# Shaping a nanobody against a DUF3303 protein

The target is a DUF3303 domain-containing protein from Alicyclobacillus, and the sequence used here may be one domain of it.

Target sequence: MLFHVTARHDIDNCGMYNDEVRQALQEFLPTMPSRCQELDVKVHFAVAGHPDHVFYLLVEADDLTAICTLLCEVPMKQEFDIKPVRRVDRTNAIG

The binder is a 119-residue nanobody. Residues are numbered sequentially along each chain, without an antibody numbering scheme.

Starting design: QVKLQESGGGLVQPGGSLRLSCASSVPLSDFDAHGWYRQAPGKQRELVAGILTDGDTKYADSVKGRFTISRDDAKNTVFLQMNSLTTEDTAVYYCNALRFENLQFEEYWGQGTQVTVSS

Co-folded model of the target and the binder:
């Protein structure tokens, strides 16, 4: 099942400005591929909206619990919006 | 090799001004963010001002309205204009540059420049 994730952080919690957050992310992010494999979560893409302090992810998992577990492990204070979605352009013909 | 070189520090009286410069050995567009940090004796290093490649900026509350970060891409240099200085601004000032790539932050730091505000 596909889920779209919007993850917003406050400017005070941004790794580009906050030294403590950046150090924590540097330790966590390299482990994320293995953690995704353990949780059976597939990340199709992850992108950042720099002026808005937001990440957008498309993730695939059997249920929402695996996604919530993964996202809550990220060592940065964020607010999440997670919605079930489906692909309408499976051949990527639009782009 | 990426190298950052600070200049412009020194001794200044309260109410005075200084302009710090951070010269980069590579184009500023190679990075996602630049910043000025400071560390006073016995204190933790803190962000003073940051600037992103898109021009977004952040200032510490203690320096808002007095300090201005800017960049000159043609000169590969980031500046910190410091006005209305007080003794509480006395610290070593460091510039940095950040590049986020492949789920990792690449951090580059200058050696630091001393700013002393004293009568």
């Amino acid at each position: 099942m596909l889920f779209h994730v919007t993850a917003r952080h406050d400017i005070d919690n941004c790794g580009m400005y906050n030294d403590e957050v950046r150090q924590a992310l540097q330790e966590f992010l390299p482990t994320m591929p293995s953690r995704c494999q353990e949780l059976d979560v597939k990340v199709h893409f992850a992108v950042a909206g720099h002026p808005d302090h937001v990440f957008y992810l498309l993730v695939e998992a059997d249920d929402l619990t695996a996604i919530c577990t993964l996202l809550c492990e990220v060592p940065m204070k964020q607010e999440f919006d997670i919605k079930p979605v489906r692909r309408v352009d499976r051949t990527n013909a639009i782009g | 090799q990426v190298k950052l070189q600070e200049s412009g520090g020194g001794l200044v009286q309260p109410g005075g001004s200084l302009r710090l410069s951070c010269a980069s050995s590579v184009p500023l567009s190679d990075f996602d963010a630049h910043g000025w940090y400071r560390q006073a004796p016995g204190k933790q290093r803190e962000l003073v001002a940051g600037i992103l490649t898109d021009g977004d900026t952040k200032y510490a509350d203690s320096v808002k309205g007095r300090f201005t970060i800017s960049r000159d891409d043609a000169k590969n240099t980031v500046f910190l204009q410091m006005n209305s200085l007080t003794t509480e601004d006395t610290a070593v000032y460091y510039c940095n540059a950040l590049r986020f790539e492949n789920l990792q932050f690449e951090e580059y730091w200058g050696q630091g420049t001393q700013v002393t505000v004293s009568s």

The target's site includes a loop running from Ile11 to Tyr17, a helical stretch from Asp19 to Leu29, a second loop bearing His50, Pro51 and His53, and the strand residues Ala46 and Phe55. All structures here, and all gains and losses, are estimates from computation and have not been measured.

Each design makes two substitutions in the working design, meaning the best one so far. Substituted residues always belong to the nanobody.

## CDR3 and its partners in the other loops

Problem 1. What happens when Lys58 changes to Trp and Phe105 to Glu?

Solution. The calculation strongly disfavors this design and cannot place it reliably on the target. In the starting design, Lys58 lies against the target's Ile11 and Tyr17 and forms a salt bridge with Asp12. Phe105 rests among the target's Gly15, Met16, Arg22, Leu25 and Gln26. Removing a charge pair and putting a charge in a partly greasy pocket could each be costly.

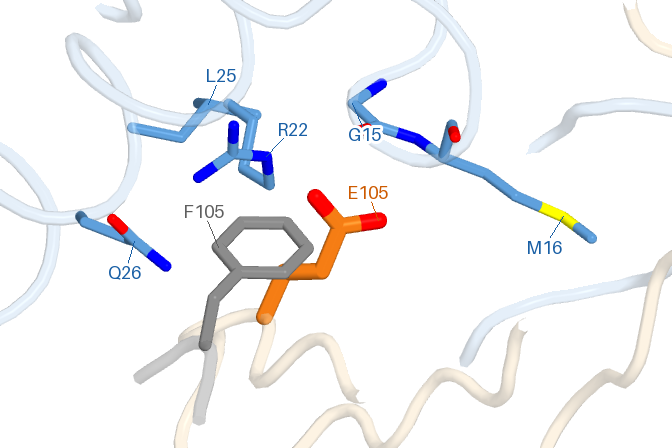
Phe105 to Glu near the target's Met16, Arg22, Leu25 and Gln26, with the old side chain gray, the new one orange and target residues blue. In every panel, a dashed line is a polar contact in that particular model; some don't hold up in repeat predictions, and the text doesn't count them.

Problem 2. How does the nanobody fare with Ile51 to Met and Leu103 to Phe?

Solution. The pair is favored by the calculation and becomes the working design. Position 51 only grazes the target's Tyr17 with either side chain. Leu103 lay against the target's Leu29, whereas Phe103 reaches Met32 and Ala46. A broad ring on that nonpolar surface is the likelier source of the gain, though it is not tested alone. The gain comes despite Phe105 losing a backbone hydrogen bond to the target's Gln26.

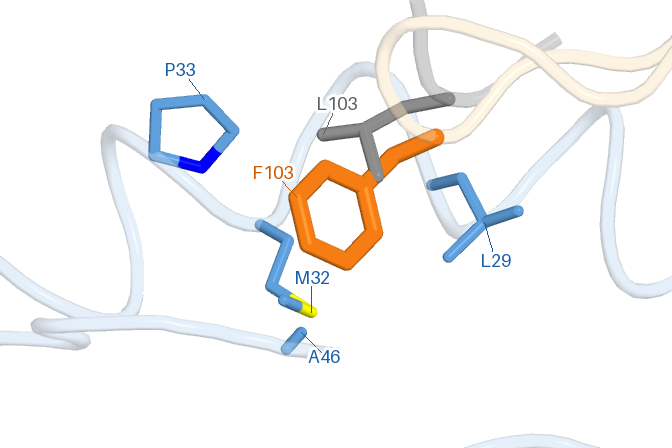
Leu103 to Phe, with the target's Leu29, Met32, Pro33 and Ala46.

Problem 3. What follows from Phe100 to Met together with Phe103 to Met?

Solution. This design is disfavored, so both rings stay. Phe100 sits against the target's Met16, Leu29 and Phe55, but Met100 merely brushes the first two. Met103 keeps the target's Met32 and loses Ala46. Methionine is also hydrophobic, which suggests that the shape and breadth of a ring matter here.

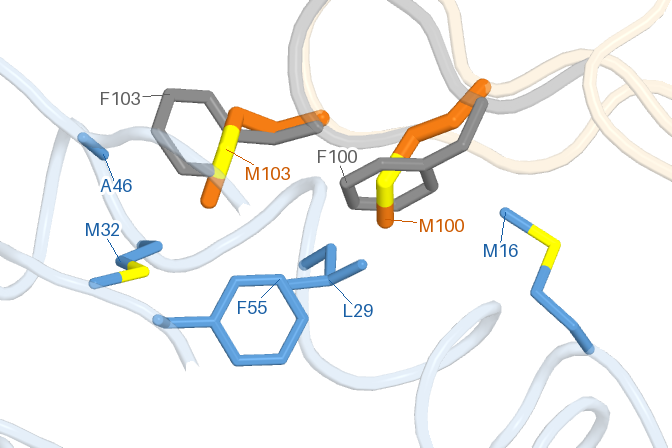
Phe100 to Met and Phe103 to Met, with the target's Met16, Leu29, Met32, Ala46 and Phe55.

Problem 4. What is the effect of Asp54 to Lys and Phe105 to Gly?

Solution. The design is heavily disfavored, and no dependable complex emerges. Asp54 had hydrogen-bonded to the target's His50 and touched Pro51. Lysine reverses its charge, while glycine removes the entire side chain from position 105. The emptied pocket is a plausible cause, but the two effects cannot be separated.

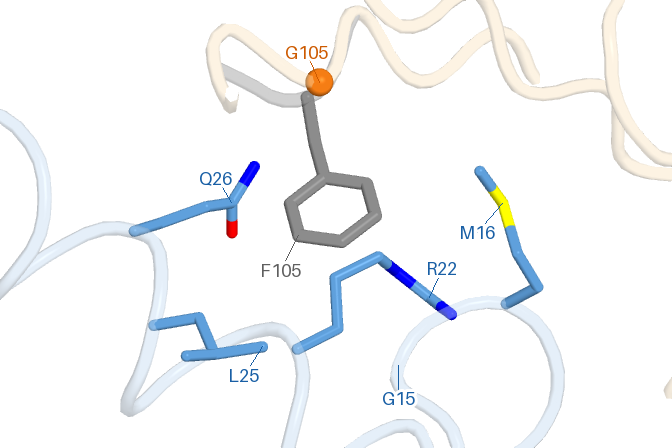
Phe105 to Gly laid onto the working design's pose, with the target's Gly15, Met16, Arg22, Leu25 and Gln26.

Problem 5. What do Asp32 to Glu and Glu107 to Asp do?

Solution. Although both keep their charge, the calculation disfavors them by a wide margin. Position 32 hardly meets the target's Met16 either way. Asp107 retains the salt bridge to the target's Arg22 and is no longer close to the like-charged Asp19, but loses the hydrogen bond to Gln26.

Elsewhere, the nanobody's Asn96 and Trp109 gain contacts with Arg22 and Asp19, while its Ala33, Phe100 and Phe103 lose the target's Met16, Leu29 and Met32, respectively. The shorter acid may shift the nanobody at the expense of nonpolar packing.

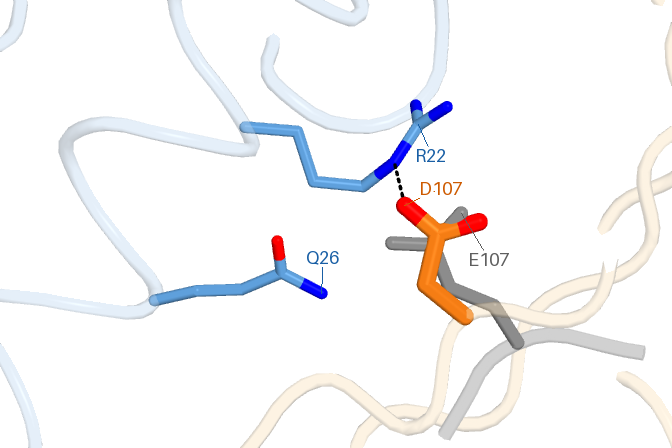
Glu107 to Asp, with the target's Arg22 and Gln26.

## Around the target's Tyr17 and His50

Problem 6. How is the design affected by Leu52 to Tyr and Leu98 to Met?

Solution. It is strongly disfavored by the calculation. Met98 touches the target's Met16 and Arg22, just as leucine did. Tyr52 keeps Met16 and Tyr17 and adds Ile11, Cys14 and His53, and the nanobody's Asp32 and Ala33 also gain contacts.

However, three polar links from nanobody to target disappear: Tyr37 to Arg22, the salt bridge from Arg45 to Asp19, and the backbone hydrogen bond between Asp56 and Tyr17. The bulky ring may win its contacts by displacing the rest of the interface.

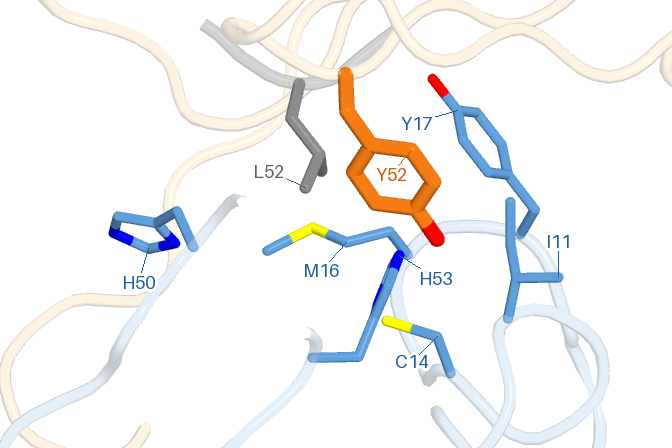
Leu52 to Tyr, with the target's Ile11, Cys14, Met16, Tyr17, His50 and His53.

Problem 7. What results from Asp32 to Asn and Leu52 to Ile?

Solution. The calculation favors this design, and both substitutions are carried forward. Where aspartate only skimmed the target's Met16, neutral Asn32 settles against Met16 and His50. Ile52 keeps Met16 and Tyr17, adding Pro51 and a backbone hydrogen bond to Tyr17.

The nanobody's Thr53 gains a backbone hydrogen bond to His50, and its Asp56 now rests on His53. Its Asp54 slips from Pro51, and Phe103 from Met32. Side chains of similar size appear to seat CDR2 more closely against the target's two loops.

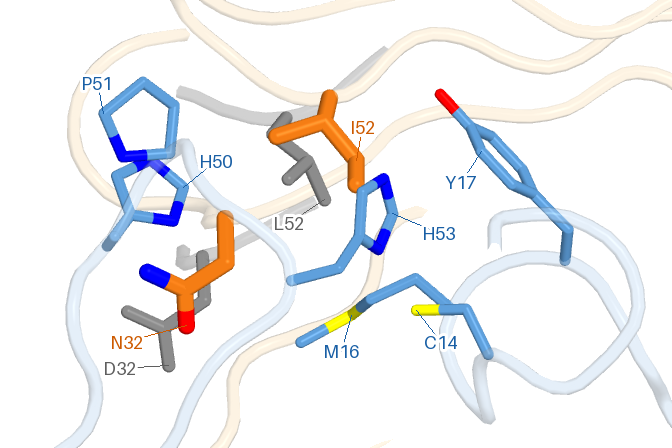
Leu52 to Ile and Asp32 to Asn, with the target's Met16, Tyr17, His50, Pro51 and His53.

Problem 8. What happens with Asn32 to Asp and Asp54 to Val?

Solution. The pair is disfavored and is not kept. Asp32 holds the target's Met16 but loses His50. Asp54 was scarcely touching Pro51, and Val54 makes no lasting contact. The nanobody's Ile52 trades Pro51 for His50, Thr53 loses its bond to His50, and Phe100 leaves the target's Phe55. This fits a preference for asparagine at position 32, although valine may share the blame.

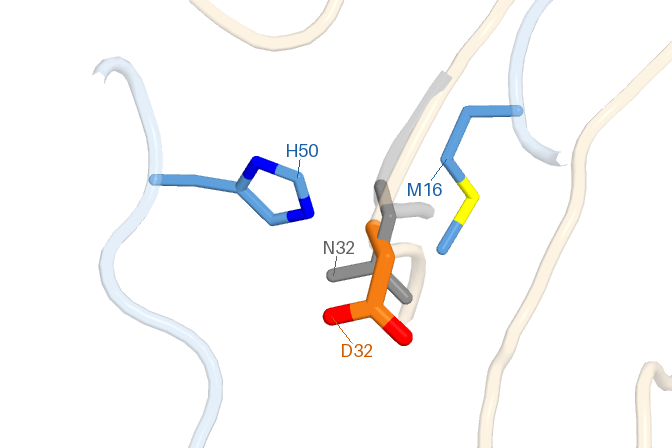
Asn32 to Asp, with the target's Met16 and His50.

Problem 9. How do Asp56 to Ser and Gln104 to Asn turn out?

Solution. They are sharply disfavored, leaving the nanobody's placement uncertain. Gln104 had no persistent contact with the target. Asp56 had hydrogen-bonded to the target's Tyr17 and His53, with a further backbone bond to Tyr17. Serine is shorter and uncharged, so disruption of that network is the more likely explanation.

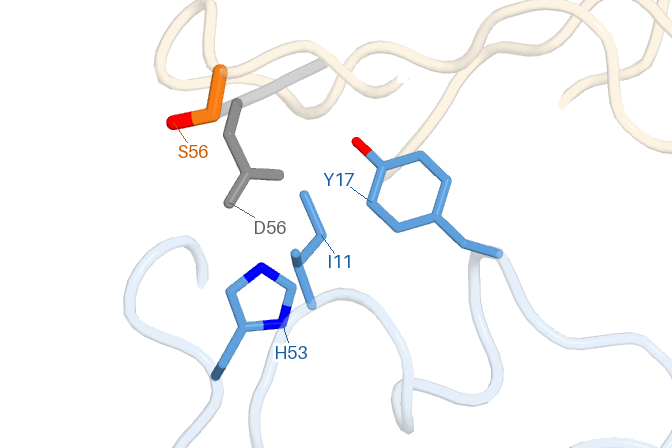
Asp56 to Ser, with the target's Ile11, Tyr17 and His53.

Problem 10. What comes of Asn32 to Lys and Gly50 to Val?

Solution. The calculation strongly disfavors the pair and finds no convincing arrangement. Lysine brings a long, charged side chain to where Asn32 met the target's Met16 and His50. Gly50 lies just within reach of the target's Tyr17, and there may be no room there for valine.

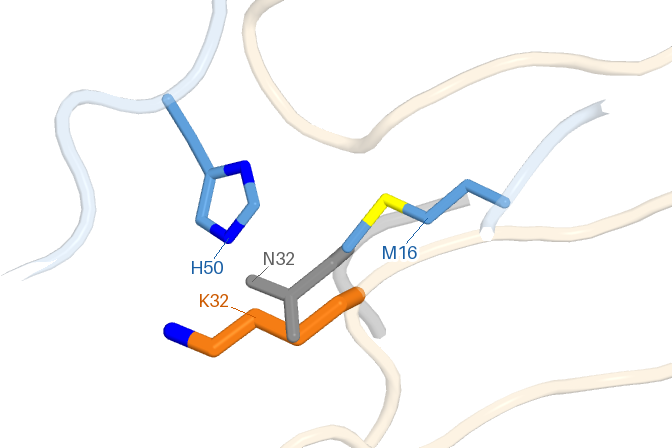
Asn32 to Lys, with the target's Met16 and His50.

Problem 11. What is the outcome of Ile52 to Thr and Gln104 to Val?

Solution. This design is disfavored by a large margin. Position 104 stays clear of the target. Thr52 loses the target's Met16 and Pro51, along with the backbone bond to Tyr17, which it now only grazes. The nanobody's Thr53 also loses its bond to His50, and Asp56 its packing on His53. Threonine branches like isoleucine but is smaller and polar, so nonpolar bulk seems to help hold this loop in place.

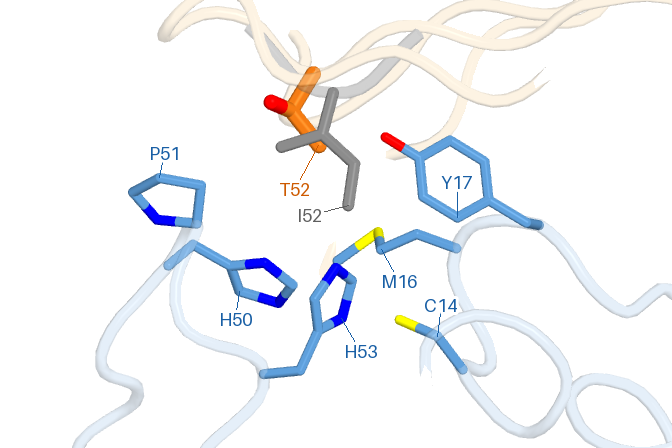
Ile52 to Thr, with the target's Met16, Tyr17, His50, Pro51 and His53.

Problem 12. How does the nanobody respond to Asn32 to Gln and Gly50 to Ile?

Solution. Heavily disfavored by the calculation, this design has no trustworthy position on the target. Glutamine keeps the amide that lay by the target's Met16 and His50 but extends it by one carbon. Isoleucine adds bulk beside Tyr17. As with valine, crowding at the nanobody's position 50 is plausible, but again position 32 changes too.

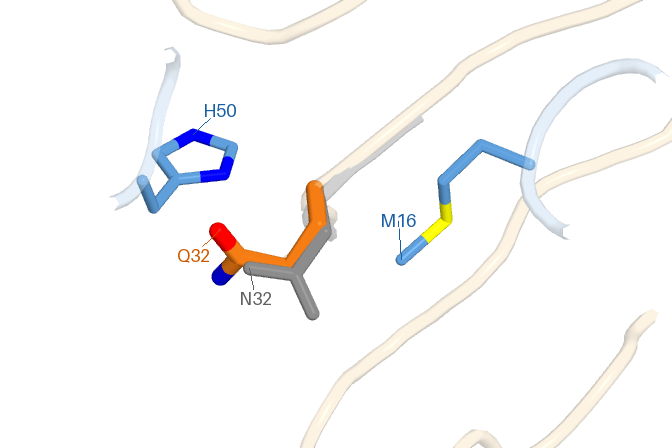
Asn32 to Gln laid onto the working design's pose, with the target's Met16 and His50.

## Between the target's Met16 and its helix

Problem 13. What do Leu98 to Ala and Phe105 to Leu bring about?

Solution. The calculation disfavors them strongly, with no reliable complex. Leu98 and Phe105 both lie against the target's Met16 and Arg22, and in the working design Phe105 again has its backbone bond to Gln26. Both replacements are nonpolar but smaller, so they probably leave this shared surface underfilled.

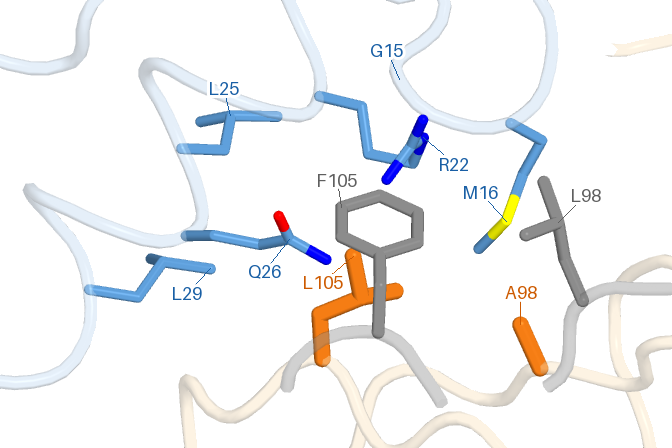
Phe105 to Leu and Leu98 to Ala, with the target's Met16, Arg22, Leu25, Gln26 and Leu29.

Problem 14. What happens with Phe105 to Glu and Glu107 to Asn?

Solution. The design is strongly disfavored and cannot be positioned with confidence. Asn107 lacks the charge that paired Glu107 with the target's Arg22. Glu105 supplies an acid nearby, but gives up the ring that covered the target's Met16 and Leu25. Moving the charge apparently does not compensate.

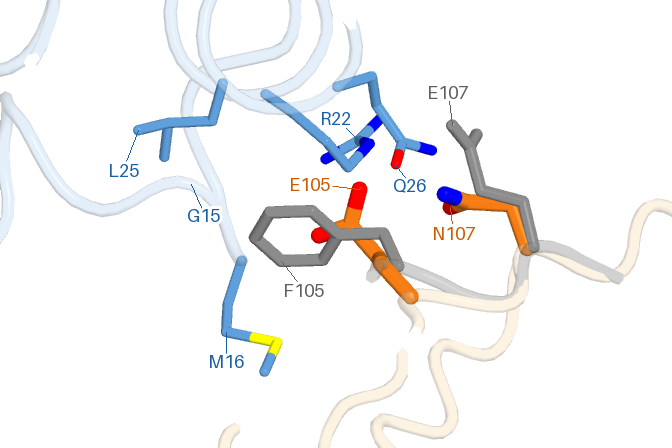
Phe105 to Glu and Glu107 to Asn laid onto the working design's pose, with the target's Met16, Arg22, Leu25 and Gln26.

Problem 15. What is the effect of Gly50 to Glu and Phe105 to Gln?

Solution. This pair is heavily disfavored by the calculation, and its placement is unresolved. Glutamate adds size and charge beside the target's Tyr17, while glutamine puts a polar amide in the pocket by Met16 and Leu25. Both positions have also changed in other disfavored designs, so either could be responsible.

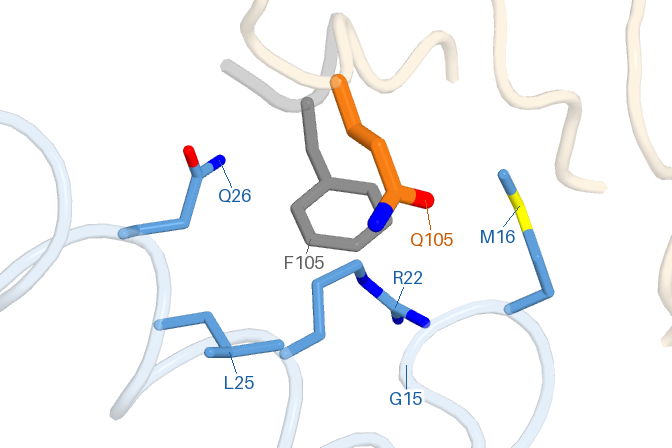
Phe105 to Gln laid onto the working design's pose, with the target's Gly15, Met16, Arg22, Leu25 and Gln26.

## CDR2 beside the target's loops

Problem 16. How does the design fare with Met51 to Val and Ile52 to Pro?

Solution. The calculation disfavors it by a wide margin. Val51, like methionine, only brushes the target's Tyr17. Pro52 still rests on Tyr17 but loses the backbone bond to it, as well as Met16 and Pro51. The nanobody's Thr53 loses its bond to His50, and Asp56 loses hydrogen bonds to Tyr17 and His53. Proline has no backbone NH and restricts the chain, which may distort the loop.

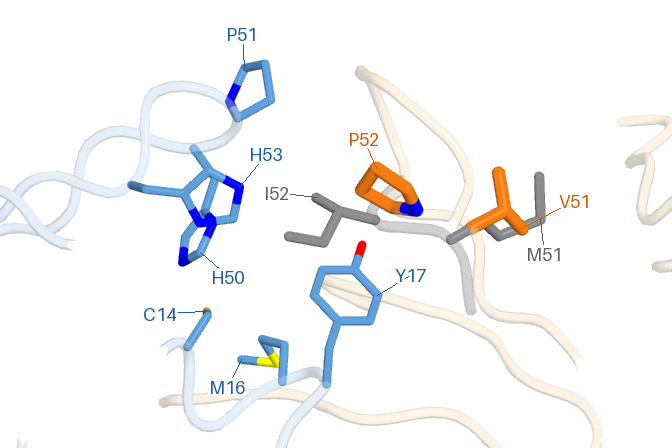
Ile52 to Pro and Met51 to Val, with the target's Met16, Tyr17, His50, Pro51 and His53.

## The resulting interface

The best design overall is that of Problem 7, which carries Asp32 to Asn, Ile51 to Met, Leu52 to Ile and Leu103 to Phe. The calculation strongly favors it over the start and predicts its interface with confidence.

Final design: QVKLQESGGGLVQPGGSLRLSCASSVPLSDFNAHGWYRQAPGKQRELVAGMITDGDTKYADSVKGRFTISRDDAKNTVFLQMNSLTTEDTAVYYCNALRFENFQFEEYWGQGTQVTVSS

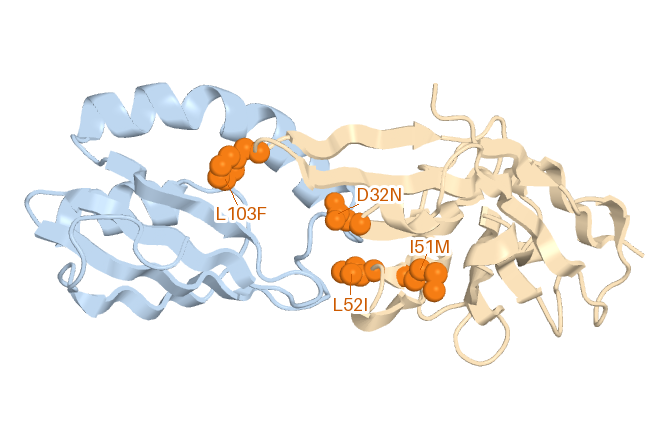
The whole final complex, with the target pale blue, the nanobody pale orange and the side chains that differ from the start as orange spheres.

## What this target wants from a binder

The predictions favor broad nonpolar cover around the target's Met16 and the neighboring helix. The nanobody's Leu98 and Phe105 lie against Met16 and Arg22, Phe100 spans Met16, Leu29 and Phe55, and Phe103 reaches Ala46.

At the target's two loops, the predictions favor a medium-sized hydrophobic side chain at nanobody position 52, with isoleucine in the best design, and a compact neutral amide at 32. These accompany hydrogen bonds from the nanobody's Thr53 to His50 and from its Asp56 to Tyr17 and His53. The favored design also keeps three salt bridges, from the nanobody's Arg45, Lys58 and Glu107 to the target's Asp19, Asp12 and Arg22, respectively.

The predictions argue against replacing the CDR3 phenylalanines, especially Phe105, adding a side chain at Gly50, shortening Asp56 or Glu107, or placing tyrosine, threonine or proline at 52. Because the substitutions come in pairs, each of these preferences is an inference, best supported where several designs point the same way.